# Nanobody variants against a Porphyromonas DUF4286 protein

The target was a DUF4286 domain-containing protein from Porphyromonas.

Target sequence: MKGYLYNVTISGDRSCSDDLLYYVEHRLFPAWSEREGWSAAKLLRIPTPVEDGVSVALQFELASPALLEGFELIEDPLVTRVLELYGERVGFFPTLMEIIGR

Starting nanobody, numbered sequentially along the chain: QLQLVESGGGLVQAGGSLRLSCTASGRTLTMGWFRQGPGKEREFVAQILVVTGSTYYADSVKGRFTISRDNAKNTLYLQMNSLKSEDTAVYYCAAAPLRPGMLRFRFDSWGKGTRVTVSS

Here is the predicted structure of the unmutated complex.
């Protein structure tokens, strides 16, 4: 049975790294983990030098791309909160992938 | 590449008003206005977050300038009131494009600018 992986990588510069990581861990990731059909949630930190800031990946398995219908990152209040607080110091990088091996 | 086209610049007397426009060729995450006066570095003027409508201003223009956006026309405006001679500059429209696979609030796209001259 085919499945999908929805990955959102979030990066932030050094000036907002601690605050961004705290917000993602305690607000954004828990909220997205509760979405219907978003399963097998993982919050991952990408090892990078501290002076380069922080990069994290939020990963969710979906049975179908249809579970993303009606979801747009730019319109999620939790995402817009981050963009308002940190502006150009943060970036969001969504990727939808089909699982073709395990 | 996102294209940004400014208009509305010109000569105006101190205390006067002027409205700048900027039409974008595609979707944006944020848009803003910057300016560069004679012999000065380019400086931030105002920014709007496209989805939320939240606005931000440099201290030097607060209360005098208003940034706004018409979503249907994909057009950014800067209403400039109570103009001063120190507002004389080339005004640049700037934007962070909305790209599939990347949401980044970095002003990567710039217009060619429109000149505003405020005479005393």
């Amino acid at each position: 049975m085919k499945g999908y992986l929805y990955n959102v990588t979030i990066s932030g510069d050094r000036s907002c790294s601690d605050d961004l990581l705290y917000y993602v861990e305690h607000r954004l990731f828990p909220a997205w983990s509760e979405r219907e059909g978003w399963s097998a949630a993982k919050l991952l930190r990408i090892p990078t030098p501290v002076e380069d800031g922080v990069s994290v990946a939020l990963q969710f398995e979906l049975a179908s791309p249809a579970l993303l219908e009606g979801f747009e990152l730019i319109e999620d209040p939790l995402v817009t909160r981050v963009l308002e607080l940190y502006g150009e110091r943060v970036g969001f990088f969504p990727t939808l992938m089909e699982i073709i091996g395990r | 590449q996102l294209q940004l086209v400014e208009s509305g610049g010109g000569l105006v007397q101190a205390g006067g008003s002027l409205r700048l426009s900027c039409t974008a060729s595609g979707r944006t995450l944020t848009m803003g206005w910057f300016r560069q006066g004679p012999g000065k570095e380019r400086e931030f003027v105002a920014q709007i977050l496209v989805v939320t409508g939240s606005t931000y201003y440099a201290d030097s223009v607060k209360g005098r300038f208003t940034i706004s956006r018409d979503n249907a026309k994909n057009t950014l405006y800067l209403q400039m009131n109570s103009l001063k001679s120190e507002d004389t500059a080339v005004y640049y429209c700037a934007a962070a494009p909305l790209r599939p696979g990347m949401l980044r609030f970095r002003f990567d796209s710039w217009g060619k600018g429109t000149r505003v001259t405020v005479s005393s």

All structures and binding effects were computed, not measured.

## 1. p.Leu29Phe

Binder Leu29 rested against Ile74 in a target helix. With phenylalanine there, the variant ranked lower, and the starting design remained the baseline. No reliable pose emerged, but an aromatic ring may have been too bulky for this spot.

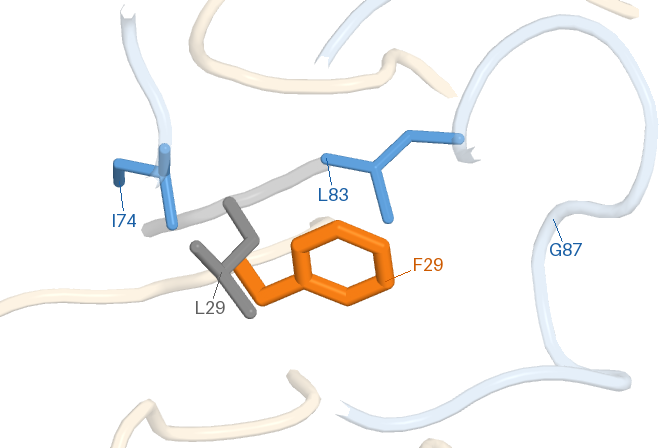
Mutation p.Leu29Phe near target Ile74, Leu83 and Gly87, with the old side chain gray, the new one orange and target residues blue. In every panel, a dashed line is a polar contact in that particular model; only those that persist from model to model count as bonds in the text.

## 2. p.Leu103Arg and p.Arg104Tyr

Binder Leu103 contacted target Leu73 and Phe92, sharing a backbone hydrogen bond with the latter, while Arg104 grazed target Val90, Gly91 and Phe93. The pair was predicted to weaken binding and was dropped. Its placement was uncertain. Putting a charge among hydrophobic residues was a plausible cost, although neither mutation was tested alone.

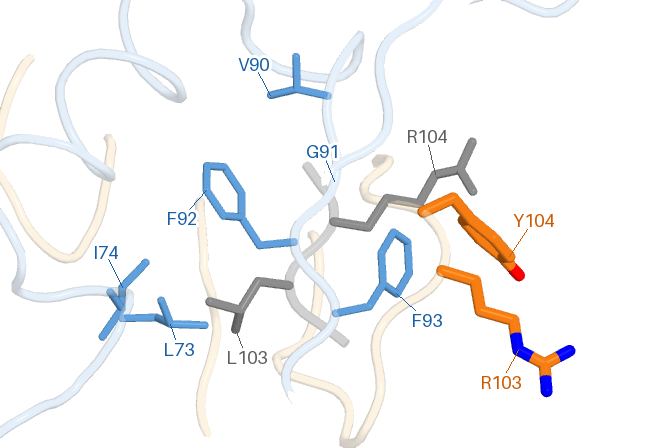
Mutations p.Leu103Arg and p.Arg104Tyr, overlaid on the baseline pose near target Leu73, Val90 and Phe92.

## 3. p.Gly101Pro

Binder Gly101 lay at the fringe of target Phe93 and Pro94. Proline ranked lower and was not kept. The complex could not be modelled confidently; proline's ring may have restricted a backbone shape that the loop needed.

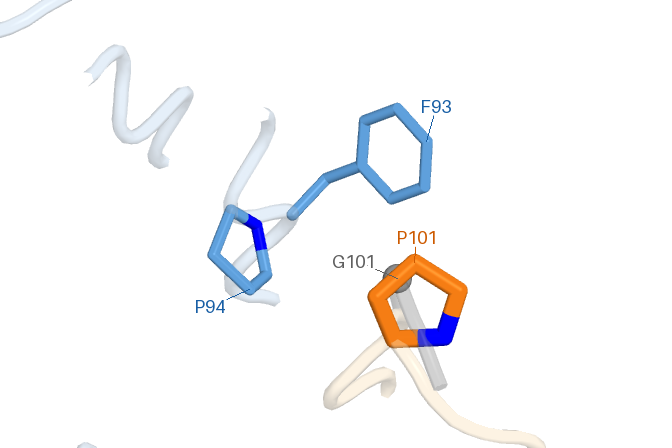
Mutation p.Gly101Pro beside target Phe93 and Pro94.

## 4. p.Gly101Asn and p.Met102Glu

Next to the lightly engaged Gly101, binder Met102 leaned on target Phe93. This variant ranked higher and became the baseline. Glu102 kept that contact, Asn101 stayed peripheral, and binder Arg104 gained packing against target Val90 and a hydrogen bond to the Glu88 backbone. The loop may have settled better along the target strand, but neither mutation could be credited separately.

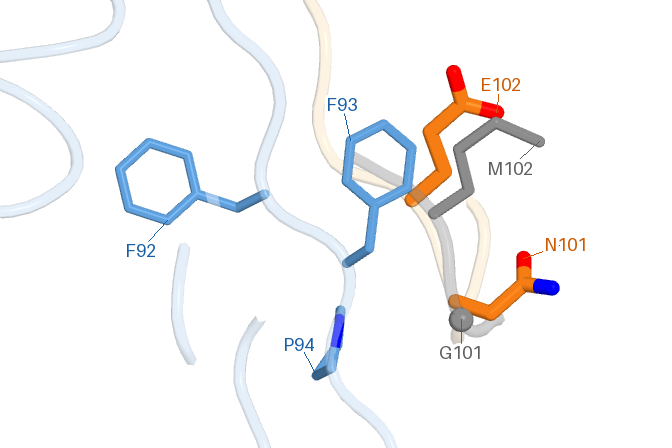
Mutations p.Gly101Asn and p.Met102Glu with target Phe92, Phe93 and Pro94.

## 5. p.Leu103Pro and p.Arg104Asp

Binder Leu103 touched target Leu73 and Ile74 and bonded to the Phe92 backbone. Binder Arg104 lay along target Glu88, Val90 and Gly91, hydrogen-bonding to Ser11 and the Glu88 backbone. The variant ranked far lower and was discarded. No dependable pose was available, but proline lacks a backbone hydrogen-bond donor, and aspartate could have repelled Glu88.

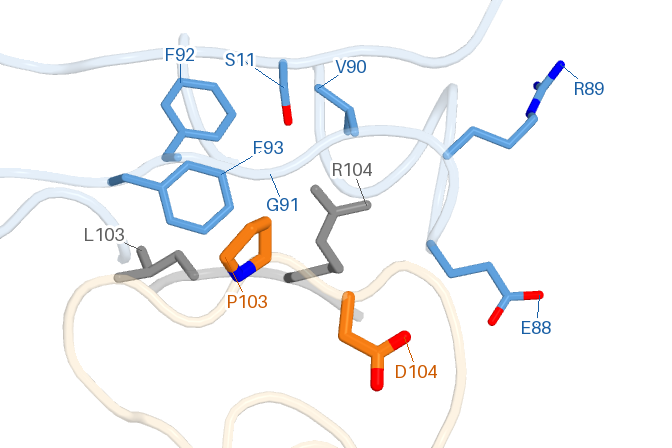
Mutations p.Leu103Pro and p.Arg104Asp, overlaid on the baseline pose near target Ser11, Glu88 and Phe92.

## 6. p.Phe105Ala

Binder Phe105 packed against target Leu83 and Gly87 and made a backbone hydrogen bond with Glu88. Alanine was predicted to strengthen binding and was carried forward. It retained only the Gly87 contact; binder Ser54 gained packing on target Glu84, while binder Arg27 lost its salt bridge to target Glu72. These contacts did not explain the gain, though the ring may have crowded the site.

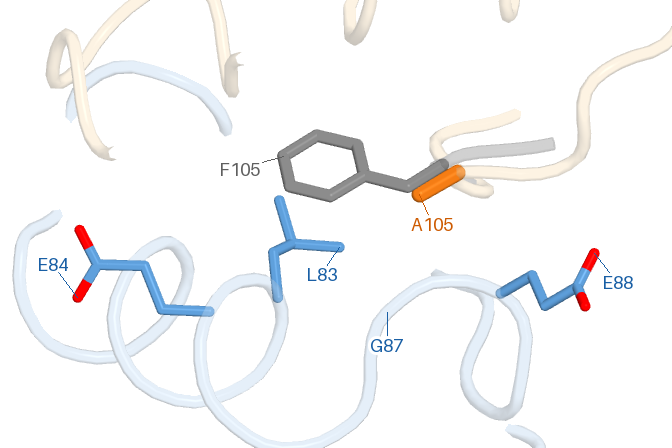
Mutation p.Phe105Ala with target Leu83, Glu84, Gly87 and Glu88.

## 7. p.Leu29Lys

Binder Leu29 still sat against target Ile74. Lysine was predicted to weaken binding greatly, so leucine stayed. The pose was unresolved, but a charged tip probably suited this hydrophobic surface poorly.

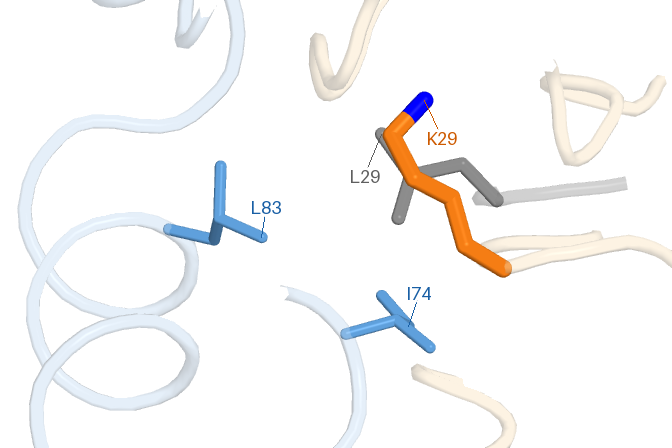
Mutation p.Leu29Lys near target Ile74 and Leu83.

## 8. p.Leu29Ile

The same binder leucine, touching target Ile74, was exchanged for its isomer. Isoleucine ranked higher and entered the baseline. It kept the Ile74 contact, binder Leu98 joined it there, and binder Arg27 regained its salt bridge to target Glu72. Branching nearer the backbone may have positioned these neighbours better without adding bulk or charge.

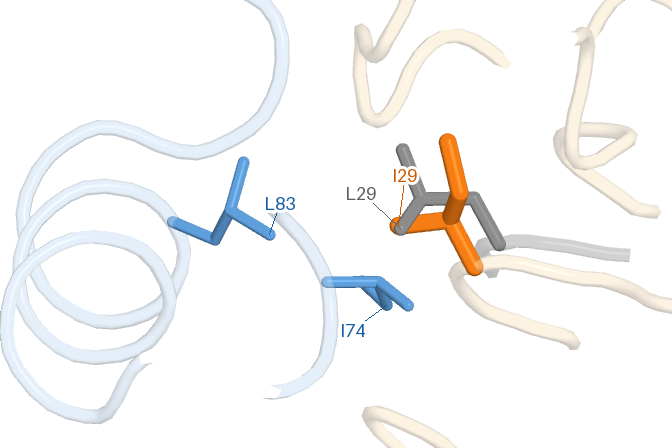
Mutation p.Leu29Ile near target Ile74 and Leu83.

## 9. p.Ile29Leu and p.Thr52Ser

Binder Ile29 contacted target Ile74, while binder Thr52 packed against target Thr80 and Glu84 and hydrogen-bonded to the latter. Together the mutations ranked lower, leaving the baseline unchanged. Leu29 reached both Ile74 and target Leu83, and Ser52 kept the hydrogen bond but lost the packing. Undoing the previous gain could have accounted for the drop, so the cost of losing threonine's methyl group remained unclear.

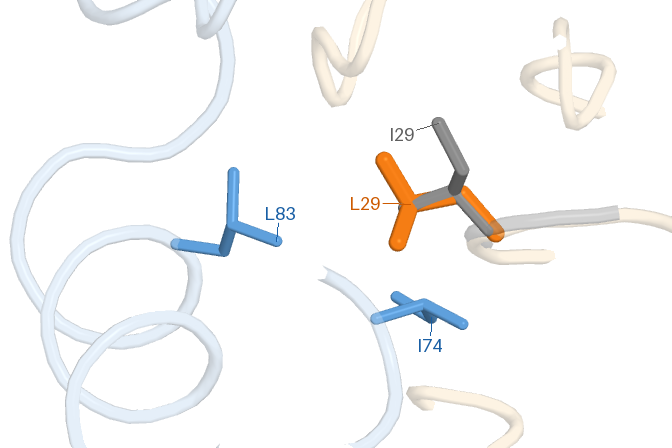
Mutation p.Ile29Leu with target Ile74 and Leu83.

## 10. p.Leu49Phe and p.Asn101Gly

Binder Leu49 rested on target Glu84, and Asn101 skimmed target Phe92, Phe93 and Pro94. The combination was predicted to strengthen binding and became the baseline. Phe49 spanned target Leu83 and Glu84, while Gly101 remained marginal. Hydrogen bonds formed from binder Tyr56 to Glu84 and between the backbones of binder Ala105 and target Glu88, although binder Leu103 lost some packing. The ring plausibly covered the helix better, but its effect was not isolated.

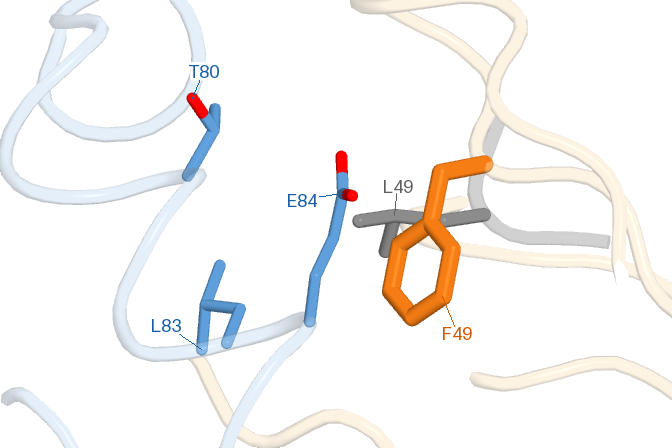
Mutation p.Leu49Phe against target Thr80, Leu83 and Glu84.

## 11. p.Glu102Leu and p.Arg106Tyr

Binder Glu102 lay against target Phe93, and binder Arg106 made both packing and a salt bridge with target Glu88. The variant ranked lower and was set aside. Both replacements still touched their partners, but the salt bridge disappeared and binder Arg104 left target Val90. Lost charge pairing was a likely contributor, though Leu102 may also have mattered.

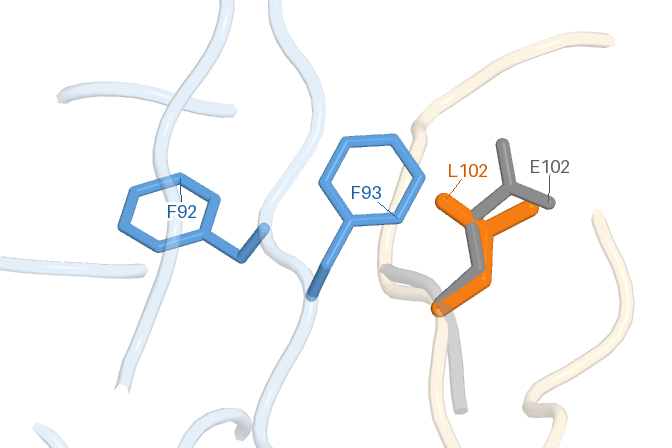
Mutation p.Glu102Leu beside target Phe92 and Phe93.

## 12. p.Ala105Ile

Binder Ala105 touched target Gly87 and bonded to the Glu88 backbone. Isoleucine left the ranking essentially unchanged, and alanine was retained. Ile105 packed against target Leu83, Gly87 and Glu88 without that bond. Binder Arg104 traded target Glu88 and Val90 for Phe93, while binder Arg106 picked up a bond to the Glu88 backbone. Gains and losses apparently cancelled.

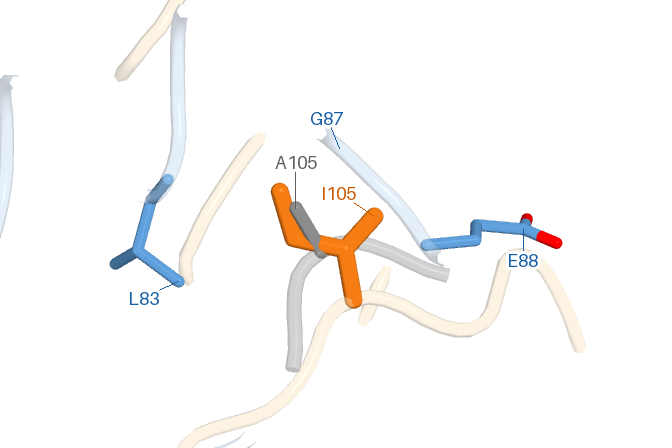
Mutation p.Ala105Ile with target Leu83, Gly87 and Glu88.

## 13. p.Thr52Ser and p.Ala105Phe

Binder Thr52 engaged target Thr80 and Glu84, and Ala105 met target Gly87 and Glu88. This pair ranked far lower and was not adopted. Ser52 kept only its Glu84 hydrogen bond. Phe105 touched Gly87 and Glu88 without the backbone bond, and binder Arg104 lost its hold on target Glu88 and Val90. Crowding by the ring, consistent with variant 6, may have compounded the lost threonine packing.

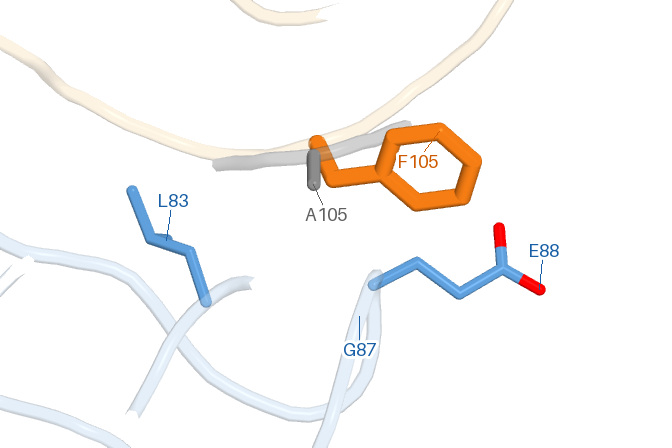
Mutation p.Ala105Phe with target Leu83, Gly87 and Glu88.

## 14. p.Val51Lys and p.Ala105Asp

Binder Val51 sat on target Ile74 and Glu75, with Ala105 against target Gly87 and Glu88. The mutations were predicted to weaken binding sharply, and the baseline stood. Lys51 formed a salt bridge with Glu75 and reached target Thr80 but left Ile74. Asp105 preserved alanine's contacts, while binder Phe49 lost target Leu83. Reduced hydrophobic packing, repulsion between Asp105 and Glu88, or both may have outweighed the new bridge.

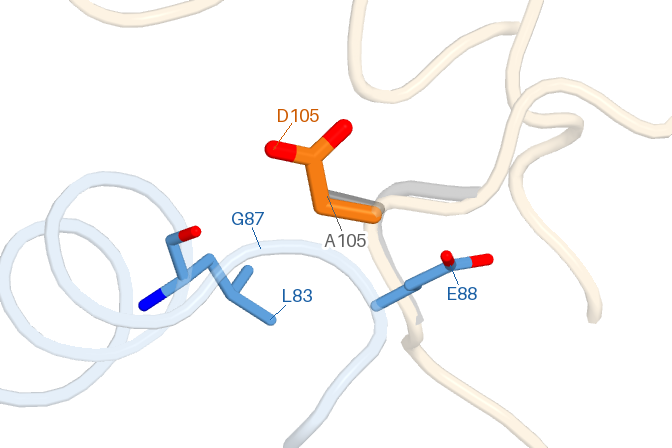
Mutation p.Ala105Asp with target Leu83, Gly87 and Glu88.

## 15. p.Leu103Asp and p.Arg104Asn

Binder Leu103 engaged target Leu73, Ile74 and the Phe92 backbone, while Arg104 ran along target Glu88, Val90 and Gly91. Their replacements ranked far lower and were rejected. The binder could not be placed reliably; short polar side chains presumably replaced neither leucine's hydrophobic surface nor arginine's reach.

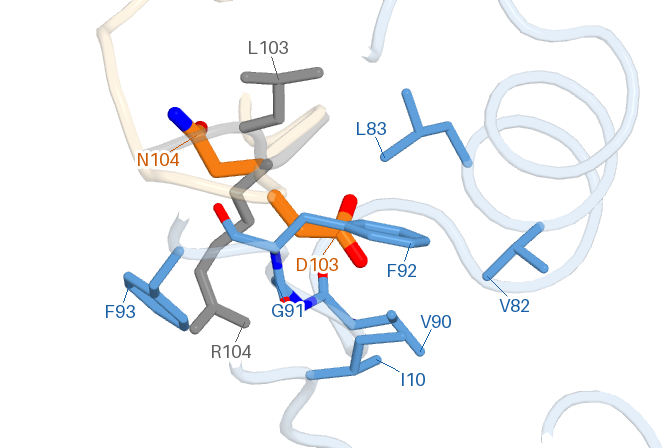
Mutations p.Leu103Asp and p.Arg104Asn, overlaid on the baseline pose near target Leu83, Val90 and Phe92.

## 16. p.Phe49Pro and p.Gly101Glu

Binder Phe49 covered target Leu83 and Glu84, and Gly101 brushed target Phe92 through Pro94. The variant ranked far below the baseline, which was kept. Pro49 scarcely reached Glu84, Glu101 stayed peripheral, and binder Val51 lost target Glu75, although binder Arg104 gained a hydrogen bond to target Ser11. Losing the aromatic cover seemed a likely cause, but a cost from Glu101 could not be excluded.

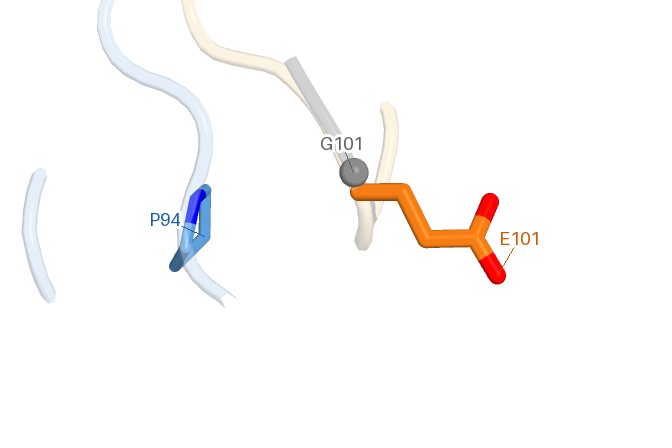
Mutation p.Gly101Glu beside target Pro94.

## What the predictions favored

Variant 10 was best overall, ranking far higher than the start with a confidently predicted interface. It carried p.Leu29Ile, p.Leu49Phe, p.Met102Glu and p.Phe105Ala.

Final sequence: QLQLVESGGGLVQAGGSLRLSCTASGRTITMGWFRQGPGKEREFVAQIFVVTGSTYYADSVKGRFTISRDNAKNTLYLQMNSLKSEDTAVYYCAAAPLRPGELRARFDSWGKGTRVTVSS

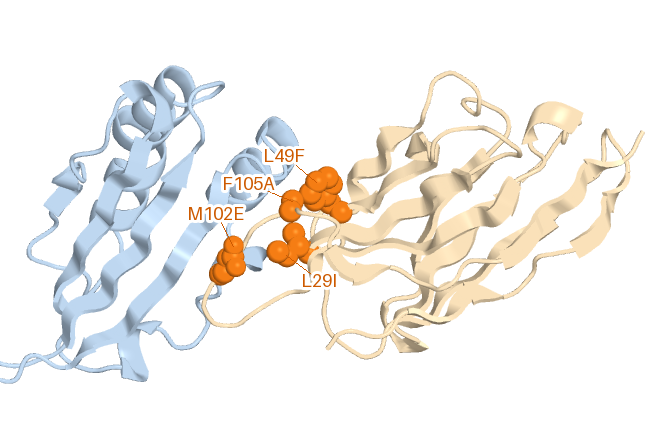
The final complex, with the target pale blue, the binder pale orange and side chains that differ from the start as orange spheres.

Against the target helices, the predictions favored hydrophobic binder residues: Ile29, Val51, Leu98 and Leu103 around target Ile74, and Phe49 over target Leu83 and Glu84. Binder Thr52, Ser54 and Tyr56 offered hydroxyl groups to Glu84, while Arg27 and Arg106 paired with target Glu72 and Glu88, respectively.

Along the target strand and adjoining loop, the favored arrangement had backbone bonds from binder Leu103 to target Phe92 and from binder Ala105 to target Glu88. Binder Arg104 stretched across target Glu88, Val90 and Gly91, and binder Glu102 rested on target Phe93. Binder position 105 accepted alanine or isoleucine, and 101 accepted glycine or asparagine.

Single mutations in the binder argued against phenylalanine at 29 or 105, lysine at 29 and proline at 101. Paired mutations argued, less specifically, against replacing Leu103 and Arg104, removing the charge at 106, or placing proline at 49, lysine at 51, serine at 52 or aspartate at 105.